# Editing a nanobody against a Sphingomonas DsrE family protein

Our target is a DsrE family protein from Sphingomonas, possibly a single domain of it: MPMRGLTIVVADVSSERFRTALSLASATAALGARARIFLQGESVSILREPIVGWEDDACANAGLPTLRAQYRDARDLGVRFILCQSGLHLTGAEPRDYDPATEFAGMVSVLTDLGDDRLLVV

Our starting binder is this nanobody: QVQLVESGGGLVQAGGSLRLSCAASGSISSDNVMGWYRQAPGKQRELVAAINDGGLTYYADSVKGRFTLSRDNAKNTVYLQMNSLKPEDTAVYYCNVEDYGQYWGQGTQVTVSS

Here is the predicted structure of the unmutated complex.
Amino acid sequence: MPMRGLTIVVADVSSERFRTALSLASATAALGARARIFLQGESVSILREPIVGWEDDACANAGLPTLRAQYRDARDLGVRFILCQSGLHLTGAEPRDYDPATEFAGMVSVLTDLGDDRLLVV
Amino acid sequence: QVQLVESGGGLVQAGGSLRLSCAASGSISSDNVMGWYRQAPGKQRELVAAINDGGLTYYADSVKGRFTLSRDNAKNTVYLQMNSLKPEDTAVYYCNVEDYGQYWGQGTQVTVSS
Repeated sequence: MPMRGLTIVVADVSSERFRTALSLASATAALGARARIFLQGESVSILREPIVGWEDDACANAGLPTLRAQYRDARDLGVRFILCQSGLHLTGAEPRDYDPATEFAGMVSVLTDLGDDRLLVV
Repeated sequence: QVQLVESGGGLVQAGGSLRLSCAASGSISSDNVMGWYRQAPGKQRELVAAINDGGLTYYADSVKGRFTLSRDNAKNTVYLQMNSLKPEDTAVYYCNVEDYGQYWGQGTQVTVSS
């Protein structure tokens, strides 16, 4: 039986929690299952380009990837990133502020396509 | 592998302006982020402004409307125009390039007197 996919809803603007979401999604993709990250509300600003994490200096000093590098690795593994359209409106962002690979949808659309994915909120 | 040369720091009175520049040389990809961090005595280094190769920018809330970051891709050089400077802007300013790793300049002192 194929491994169940993972859909993660990001509810917090914390880049530290978002790195956890990236780790879970990347591991799921590496194991051959689909992984989706849905950024809700103000959390859409985490991926607004240029992507920067407040802890990037500490991570680099420890030999760990920056937020931007970790995001790019997850994307390259096939992790899908879906931005809440109301979140863009809330933050004054536009689709052009994001990596062209990102998708835009609402929660209803995400849940309609959930299938048998595990659903996690971070 | 990447060298960053900063210039433009100094002493200025509150309300004044300074322009910092940073030229990057060496092996960097065209898909990078350049910017400026600052560190005041006794404080953690904080991101001030960043710009990607497409010209999209980020500014810390404390500098929005006063600082402008621009980039000359042909010269791999960024410029930070700092207007309406405040004593709270006093710090060592470090140029940064993020390209699969982080590269740092040596820092340039900015001192804003009241």

The site has a loop running from target Glu49 to Val52, where Pro50 and Val52 offer nonpolar surface. The target's helices add the positive Arg68 and Arg72, several aspartates and the small Ala60, with Thr66 in a nearby loop.

Every structure here, and every rise or fall in binding, is a computed prediction that no measurement has confirmed. Residues are numbered sequentially along each chain, without an antibody scheme. We compare each variant with the working design, the best one so far.

## 1. Positions 32, 52 and 56

We begin with tyrosine in place of Asn32, isoleucine in place of Asn52 and glutamate in place of Leu56. Asn32 grazes target Arg68, Asn52 grazes target Glu49 and Pro50, and Leu56 rests on target Glu49 and Asp97.

The predicted loss is large, and we keep the starting design. The variant has no reliable pose. Glutamate between acidic target residues may be repelled, though the other edits could also contribute.

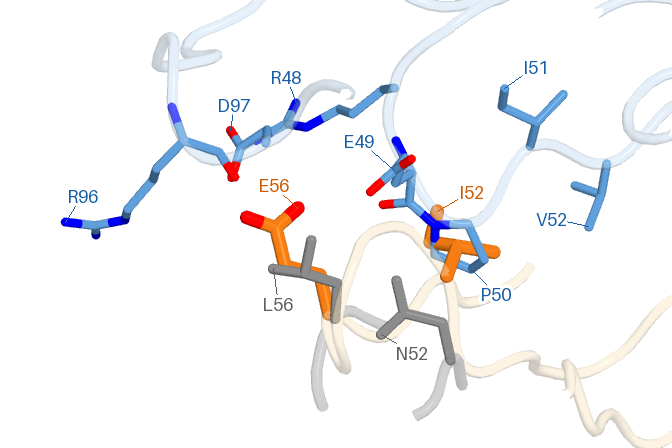
Glutamate in place of Leu56 and isoleucine in place of Asn52 are overlaid on the earlier pose near target Glu49, Pro50 and Asp97, with old side chains gray, new ones orange and target residues blue. In every panel, a dashed line is a polar contact in that particular model; some don't hold up in repeat predictions, and the text doesn't count them.

## 2. Positions 31 and 56

Next come glutamate in place of Asp31 and phenylalanine in place of Leu56. Asp31 forms salt bridges with target Arg68 and Arg72, while Leu56 lies against target Glu49 and Asp97.

The pair is predicted to strengthen binding, and both edits carry forward. Glu31 now pairs with target Arg72 and Arg75 and adds a backbone hydrogen bond to Arg72, despite approaching the target's negative Asp99. Phe56 keeps leucine's partners. Glutamate's longer reach may help, but neither edit is isolated here.

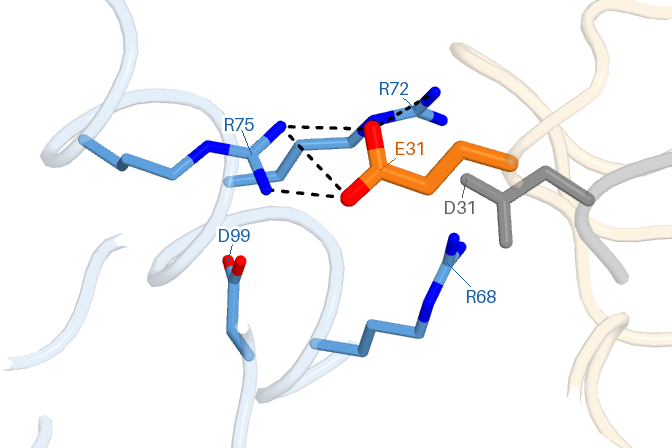
Glutamate in place of Asp31, with target Arg68, Arg72, Arg75 and Asp99.

## 3. Position 33

Now consider isoleucine in place of Val33, which leans on target Arg68.

This is a far poorer predicted binder, so valine stays. No dependable pose shows us why, but the extra carbon may fit badly in this version of the interface.

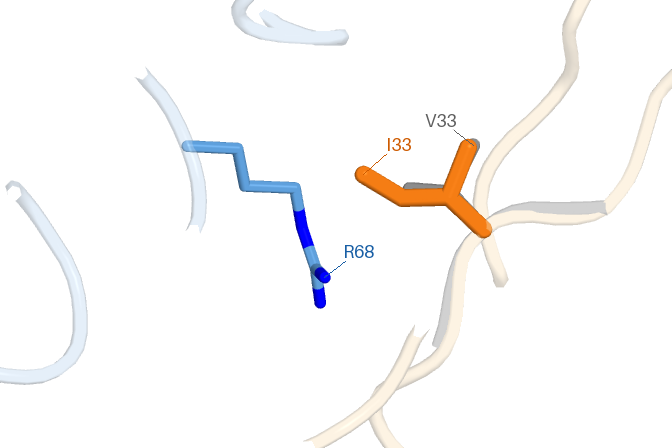
Isoleucine in place of Val33, overlaid on the earlier pose beside target Arg68.

## 4. Positions 33 and 56

This variant combines isoleucine in place of Val33 with leucine in place of Phe56. Valine touches target Arg68, and phenylalanine covers target Glu49 and Asp97.

The modelled interface deteriorates sharply, and neither edit is kept. Ile33 still meets target Arg68, but Leu56 misses target Asp97, and binder Glu98 loses its hydrogen bond and packing with target Thr66. The disturbance seems to spread beyond the edited positions.

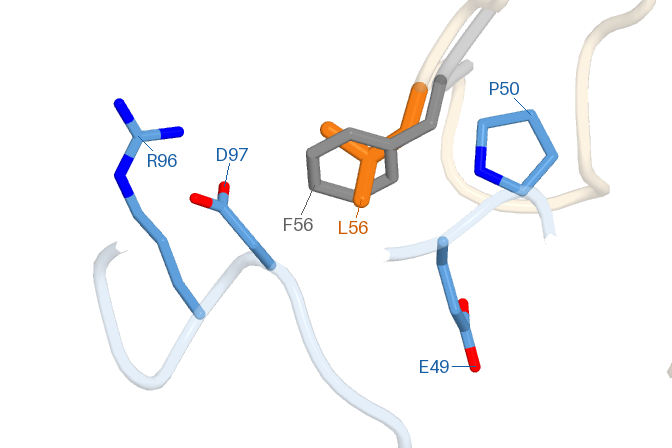
Leucine in place of Phe56, with target Glu49, Pro50, Arg96 and Asp97.

## 5. Positions 33, 100 and 102

Here we have glutamine in place of Val33, aspartate in place of Tyr100 and tyrosine in place of Gln102. Val33 contacts target Arg68, Tyr100 lies on target Arg72 and hydrogen-bonds to target Asp76, and Gln102 skims target Ala60 and Thr66.

The combination is computed to be favorable and becomes the working design. Gln33 packs against target Pro50 and Arg68 and hydrogen-bonds to the backbone of target Ile51. Asp100 forms a salt bridge with target Arg72, and Tyr102 settles onto target Ala60 and Thr66. Together these plausibly outweigh the lost contacts, including binder Glu31's backbone bond to target Arg72.

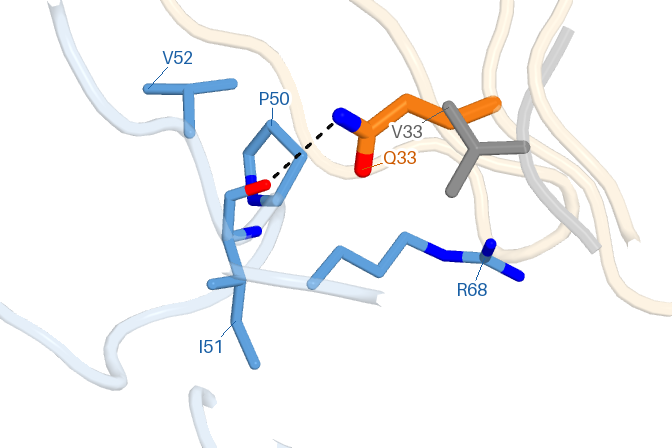
Glutamine in place of Val33, with target Pro50, Ile51, Val52 and Arg68.

## 6. Positions 58 and 99

Take isoleucine in place of Tyr58 and tyrosine in place of the binder's Asp99. Tyr58 covers target Pro50 and Val52, and Asp99 makes a backbone hydrogen bond with target Arg68.

Binding is predicted to weaken greatly, so we drop both. The pose is uncertain, but a branched side chain may cover the target loop less well than a flat ring.

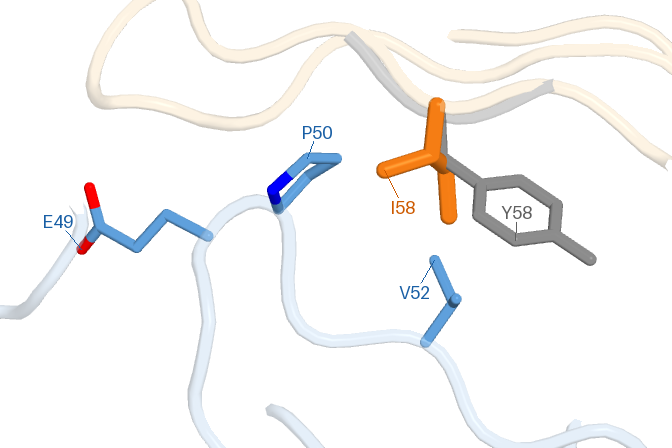
Isoleucine in place of Tyr58, overlaid on the earlier pose near target Pro50 and Val52.

## 7. Positions 31, 50 and 58

The edits are phenylalanine in place of Glu31, isoleucine in place of Ala50 and phenylalanine in place of Tyr58. Glu31 pairs with target Arg72, while Ala50 brushes target Pro50 and Val52, where Tyr58 packs.

We see a large predicted loss and keep none of them. Without a trustworthy pose, we can only suspect the missing negative charge or crowding at binder position 50.

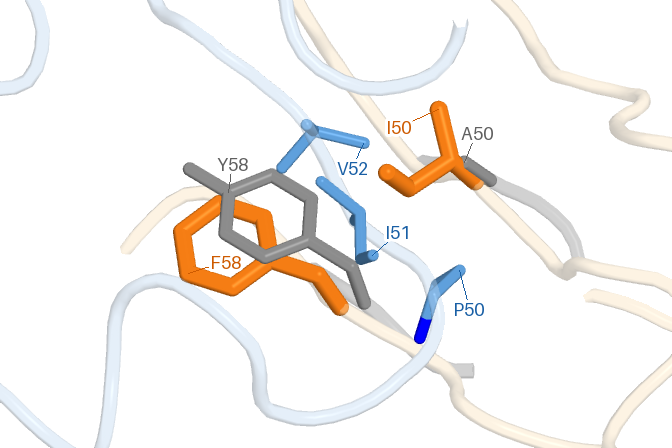
Phenylalanine in place of Tyr58 and isoleucine in place of Ala50, overlaid on the earlier pose near target Pro50 and Val52.

## 8. Positions 50, 52 and 102

Now we have leucine in place of Ala50, alanine in place of Asn52 and leucine in place of Tyr102. Ala50 grazes the target loop, Asn52 rests on target Pro50, and Tyr102 covers target Ala60 and Thr66.

This set is computed to be strongly unfavorable and is discarded. No convincing pose emerges, perhaps because bulk is added where space is tight and removed where it provided packing.

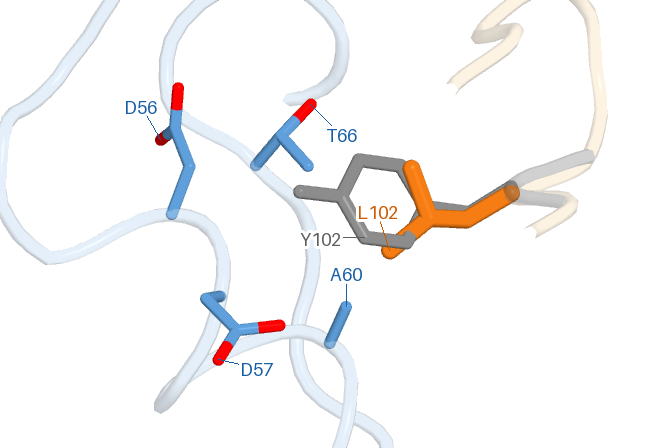
Leucine in place of Tyr102, overlaid on the earlier pose near target Ala60 and Thr66.

## 9. Positions 56, 99 and 102

Consider tyrosine in place of Phe56, glutamate in place of Asp99 and serine in place of Tyr102. On the target, the old residues meet Glu49 and Asp97, Arg68, and Ala60 and Thr66, respectively.

The variant is a much poorer predicted binder, and the working design stands. Its placement is unreliable, though serine is probably too small to replace the ring's packing.

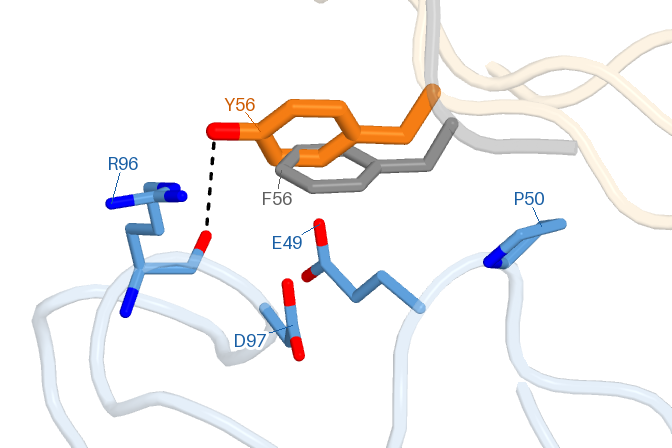
Tyrosine in place of Phe56, with target Glu49, Pro50, Arg96 and Asp97.

## 10. Positions 56, 99 and 102 again

Starting from those same contacts, we try valine in place of Phe56, glutamate in place of Asp99 and alanine in place of Tyr102.

The modelled interface deteriorates badly, so nothing carries forward. Val56 touches target Pro50 instead, Glu99 loses the backbone bond to target Arg68, and Ala102 makes no lasting contact. Binder Glu98 also loses its salt bridge with target Arg68. The interface appears to loosen in several places at once.

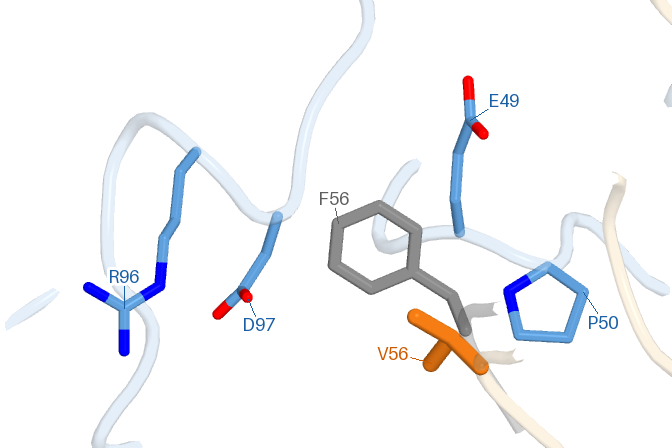
Valine in place of Phe56, with target Glu49, Pro50, Arg96 and Asp97.

## 11. Positions 31, 100 and 102

Next are glycine in place of Glu31, asparagine in place of Asp100 and asparagine in place of Tyr102. Both acids pair with target Arg72, and the ring lies on target Ala60 and Thr66.

Predicted binding weakens greatly, and we set the variant aside. There is no credible pose, but removing the charges facing target Arg72 along with the ring is a likely cause.

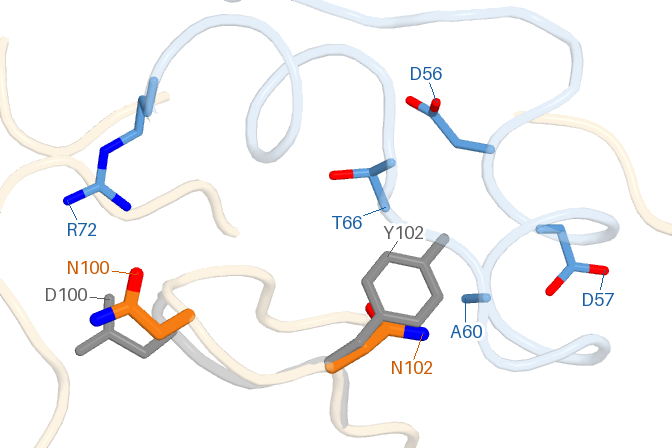
Asparagine in place of both Tyr102 and Asp100, overlaid on the earlier pose near target Ala60, Thr66 and Arg72.

## 12. Positions 52, 57 and 99

This variant has arginine in place of both Asn52 and Thr57, and serine in place of Asp99. Asn52 packs against target Pro50, which Thr57 only brushes, and Asp99 bonds to target Arg68.

The result is a large predicted loss, and the edits are dropped. The pose is unresolved. Long, positive side chains may crowd the loop or suit an arginine-bearing site poorly.

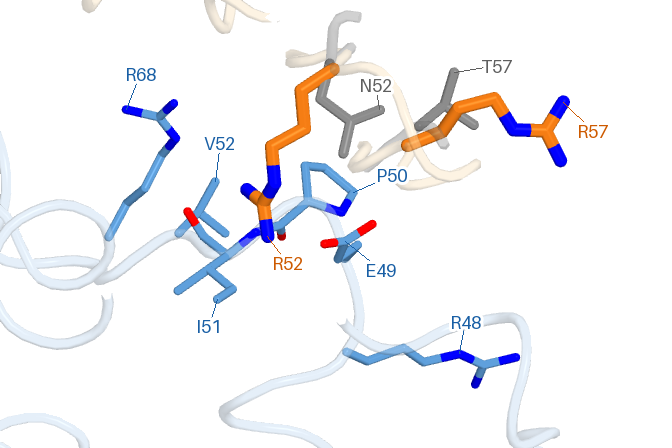
Arginine in place of both Asn52 and Thr57, overlaid on the earlier pose near target Arg48, Glu49 and Pro50.

## 13. Positions 31, 33 and 102

Now take aspartate in place of Glu31, isoleucine in place of Gln33 and glutamine in place of Tyr102. Glu31 pairs with target Arg72, Gln33 bonds to target Ile51, and Tyr102 covers target Ala60 and Thr66.

This is a poorer predicted binder and is not kept. Asp31 bridges target Arg68 and Arg72, but Ile33 cannot make glutamine's hydrogen bond, and Gln102 packs only against target Ala60. The reduced coverage may contribute.

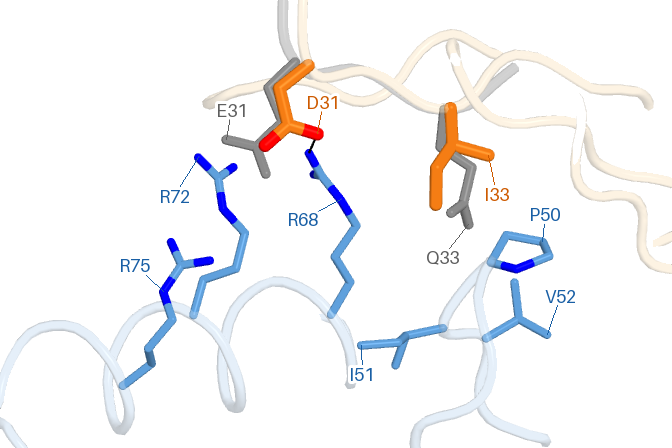
Isoleucine in place of Gln33 and aspartate in place of Glu31, with target Pro50, Ile51, Arg68 and Arg72.

## 14. Positions 50, 58 and 99

Here come serine in place of Ala50, histidine in place of Tyr58 and lysine in place of Asp99. The first two positions face target Pro50 and Val52, and Asp99 bonds to target Arg68.

The edits are computed to be highly unfavorable, and we leave them behind. With no firm pose, we can only infer that polar groups suit the nonpolar patch poorly, or that target Arg68 repels lysine.

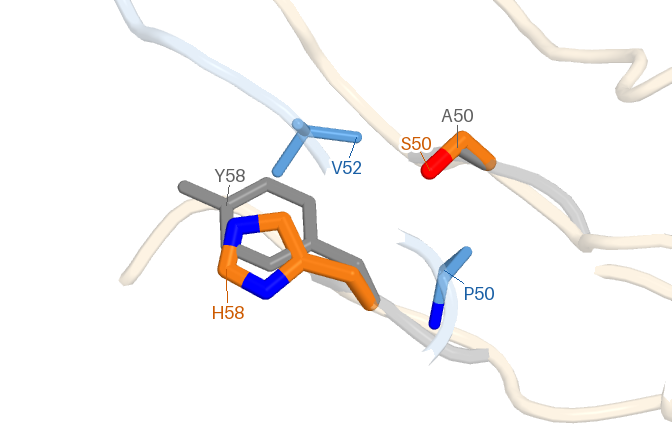
Histidine in place of Tyr58 and serine in place of Ala50, overlaid on the earlier pose near target Pro50 and Val52.

## 15. Positions 57 and 102

We turn to serine in place of Thr57, which grazes target Pro50, and asparagine in place of Tyr102, which covers target Ala60 and Thr66.

The modelled interface deteriorates, so the working design stays. Ser57 keeps its light contact, while Asn102 hardly reaches the ring's partners. Binder Gln33 loses its bond to target Ile51, and binder Arg45 its salt bridge with target Asp57. Losing the ring seems the likelier cause.

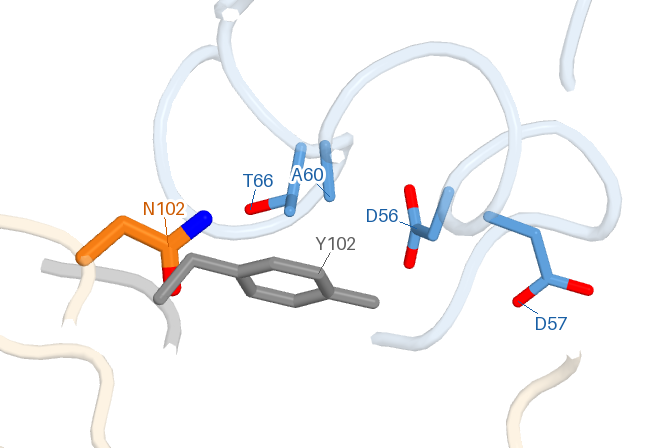
Asparagine in place of Tyr102, with target Asp56, Asp57, Ala60 and Thr66.

## 16. Position 56

What about leucine in place of Phe56 alone? The ring sits against target Glu49 and Asp97.

Predicted binding is essentially unchanged, and we retain phenylalanine. Leucine touches the same partners, although binder Asn52 loses its packing on target Pro50 and binder Glu98 its salt bridge with target Arg68. A large nonpolar side chain apparently suffices here.

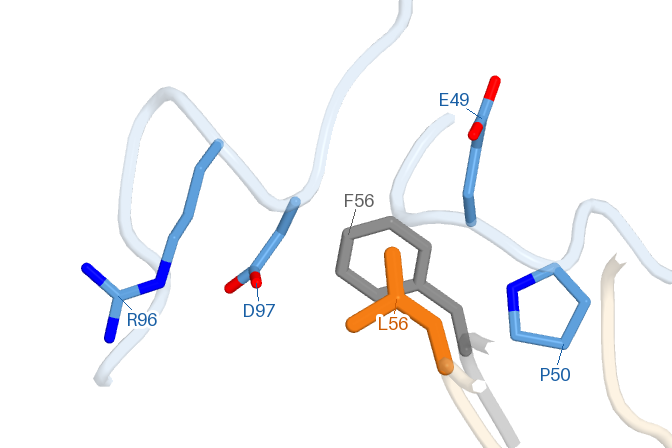
Leucine in place of Phe56, with target Glu49, Pro50, Arg96 and Asp97.

## 17. Position 33

Now we isolate isoleucine in place of Gln33, which packs against target Pro50 and Arg68 and bonds to the backbone of target Ile51.

This is a predicted gain, and it joins the working design. Ile33 keeps the packing without the hydrogen bond. Binder Tyr102 gains contact with target Asp57, though binder Glu98 nears the like-charged target Asp56.

Recall that isoleucine accompanies predicted losses in variants 3, 4 and 13, all with glutamine at binder position 102. Its value seems to depend on context, possibly on having a ring there.

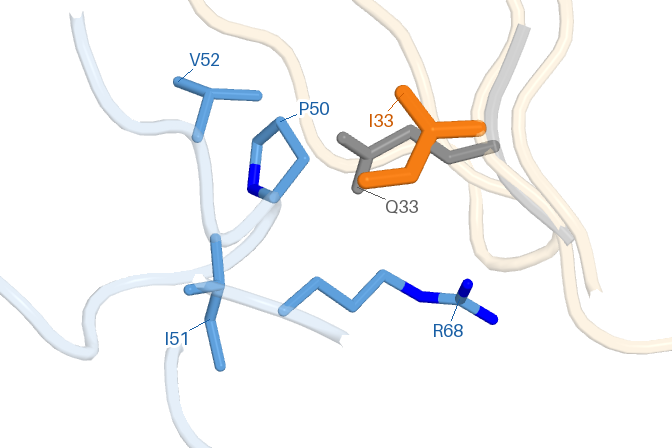
Isoleucine in place of Gln33, with target Pro50, Ile51, Val52 and Arg68.

## 18. Positions 30, 58 and 102

Next we have lysine in place of Ser30 and phenylalanine in place of both Tyr58 and Tyr102. Ser30 has no stable target contact, Tyr58 covers target Pro50 and Val52, and Tyr102 lies across target Asp56, Asp57, Ala60 and Thr66.

The modelled interface improves, and all three edits carry forward. Both rings keep their partners, so the hydroxyls appear dispensable, and Lys30 finds no steady partner. These contacts do not explain the gain.

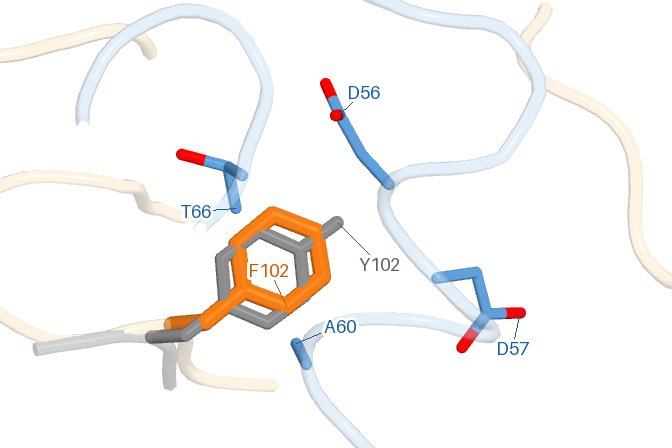
Phenylalanine in place of Tyr102, with target Asp56, Asp57, Ala60 and Thr66.

## 19. Positions 52, 56 and 57

Consider serine in place of Asn52, tyrosine in place of Phe56 and alanine in place of Thr57. Asn52 now hydrogen-bonds to target Glu49 and rests on target Pro50, both of which Thr57 skims. Phe56 contacts target Glu49, Arg96 and Asp97.

Binding is predicted to weaken sharply, and the working design holds. No reliable pose is found. Serine may be too short for asparagine's bond, or the added hydroxyl may fit poorly.

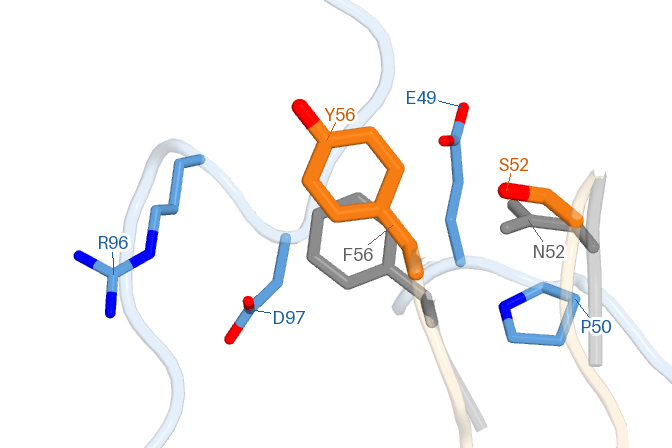
Tyrosine in place of Phe56 and serine in place of Asn52, with target Glu49, Pro50, Arg96 and Asp97.

## What this target wants

The best design is variant 18, a far better predicted binder than the start, with a confidently modelled interface: QVQLVESGGGLVQAGGSLRLSCAASGSISKENIMGWYRQAPGKQRELVAAINDGGFTFYADSVKGRFTLSRDNAKNTVYLQMNSLKPEDTAVYYCNVEDDGFYWGQGTQVTVSS

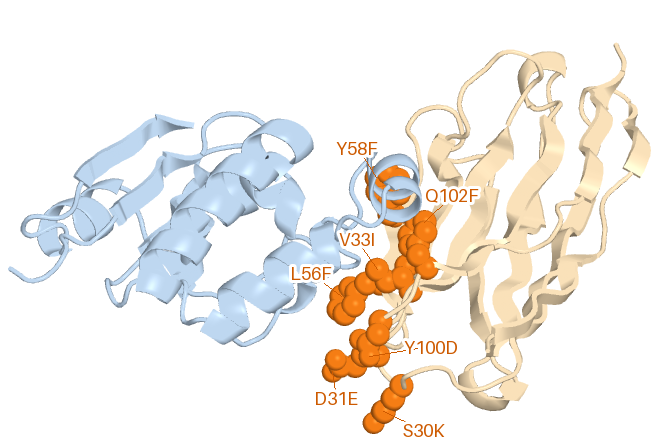
The whole final complex, with the target pale blue, the binder pale orange and side chains that differ from the start as orange spheres.

The predictions favor acidic binder residues around the target's arginines. Glu31 pairs with target Arg72, Asp99 makes a backbone bond with target Arg68, and Glu98 hydrogen-bonds to target Thr66. Binder Asp100 is retained, though its salt bridge is not among the final contacts.

They also favor broad nonpolar packing: a phenyl ring at binder position 58 over target Pro50 and Val52, another at 102 over target Ala60 and Thr66, and phenylalanine or perhaps leucine at 56. Isoleucine at binder position 33 is favored only with Asp100 and an aromatic 102 present. Binder Asn52 and Leu47 hold the target loop, while binder Arg45 and Trp104 meet target Asp57.

The predictions disfavor shrinking binder position 102, removing the acid at 31, enlarging Ala50, or replacing Asn52 or Asp99. These warnings come from combined edits, so treat each as a likely risk whose individual cost remains unknown.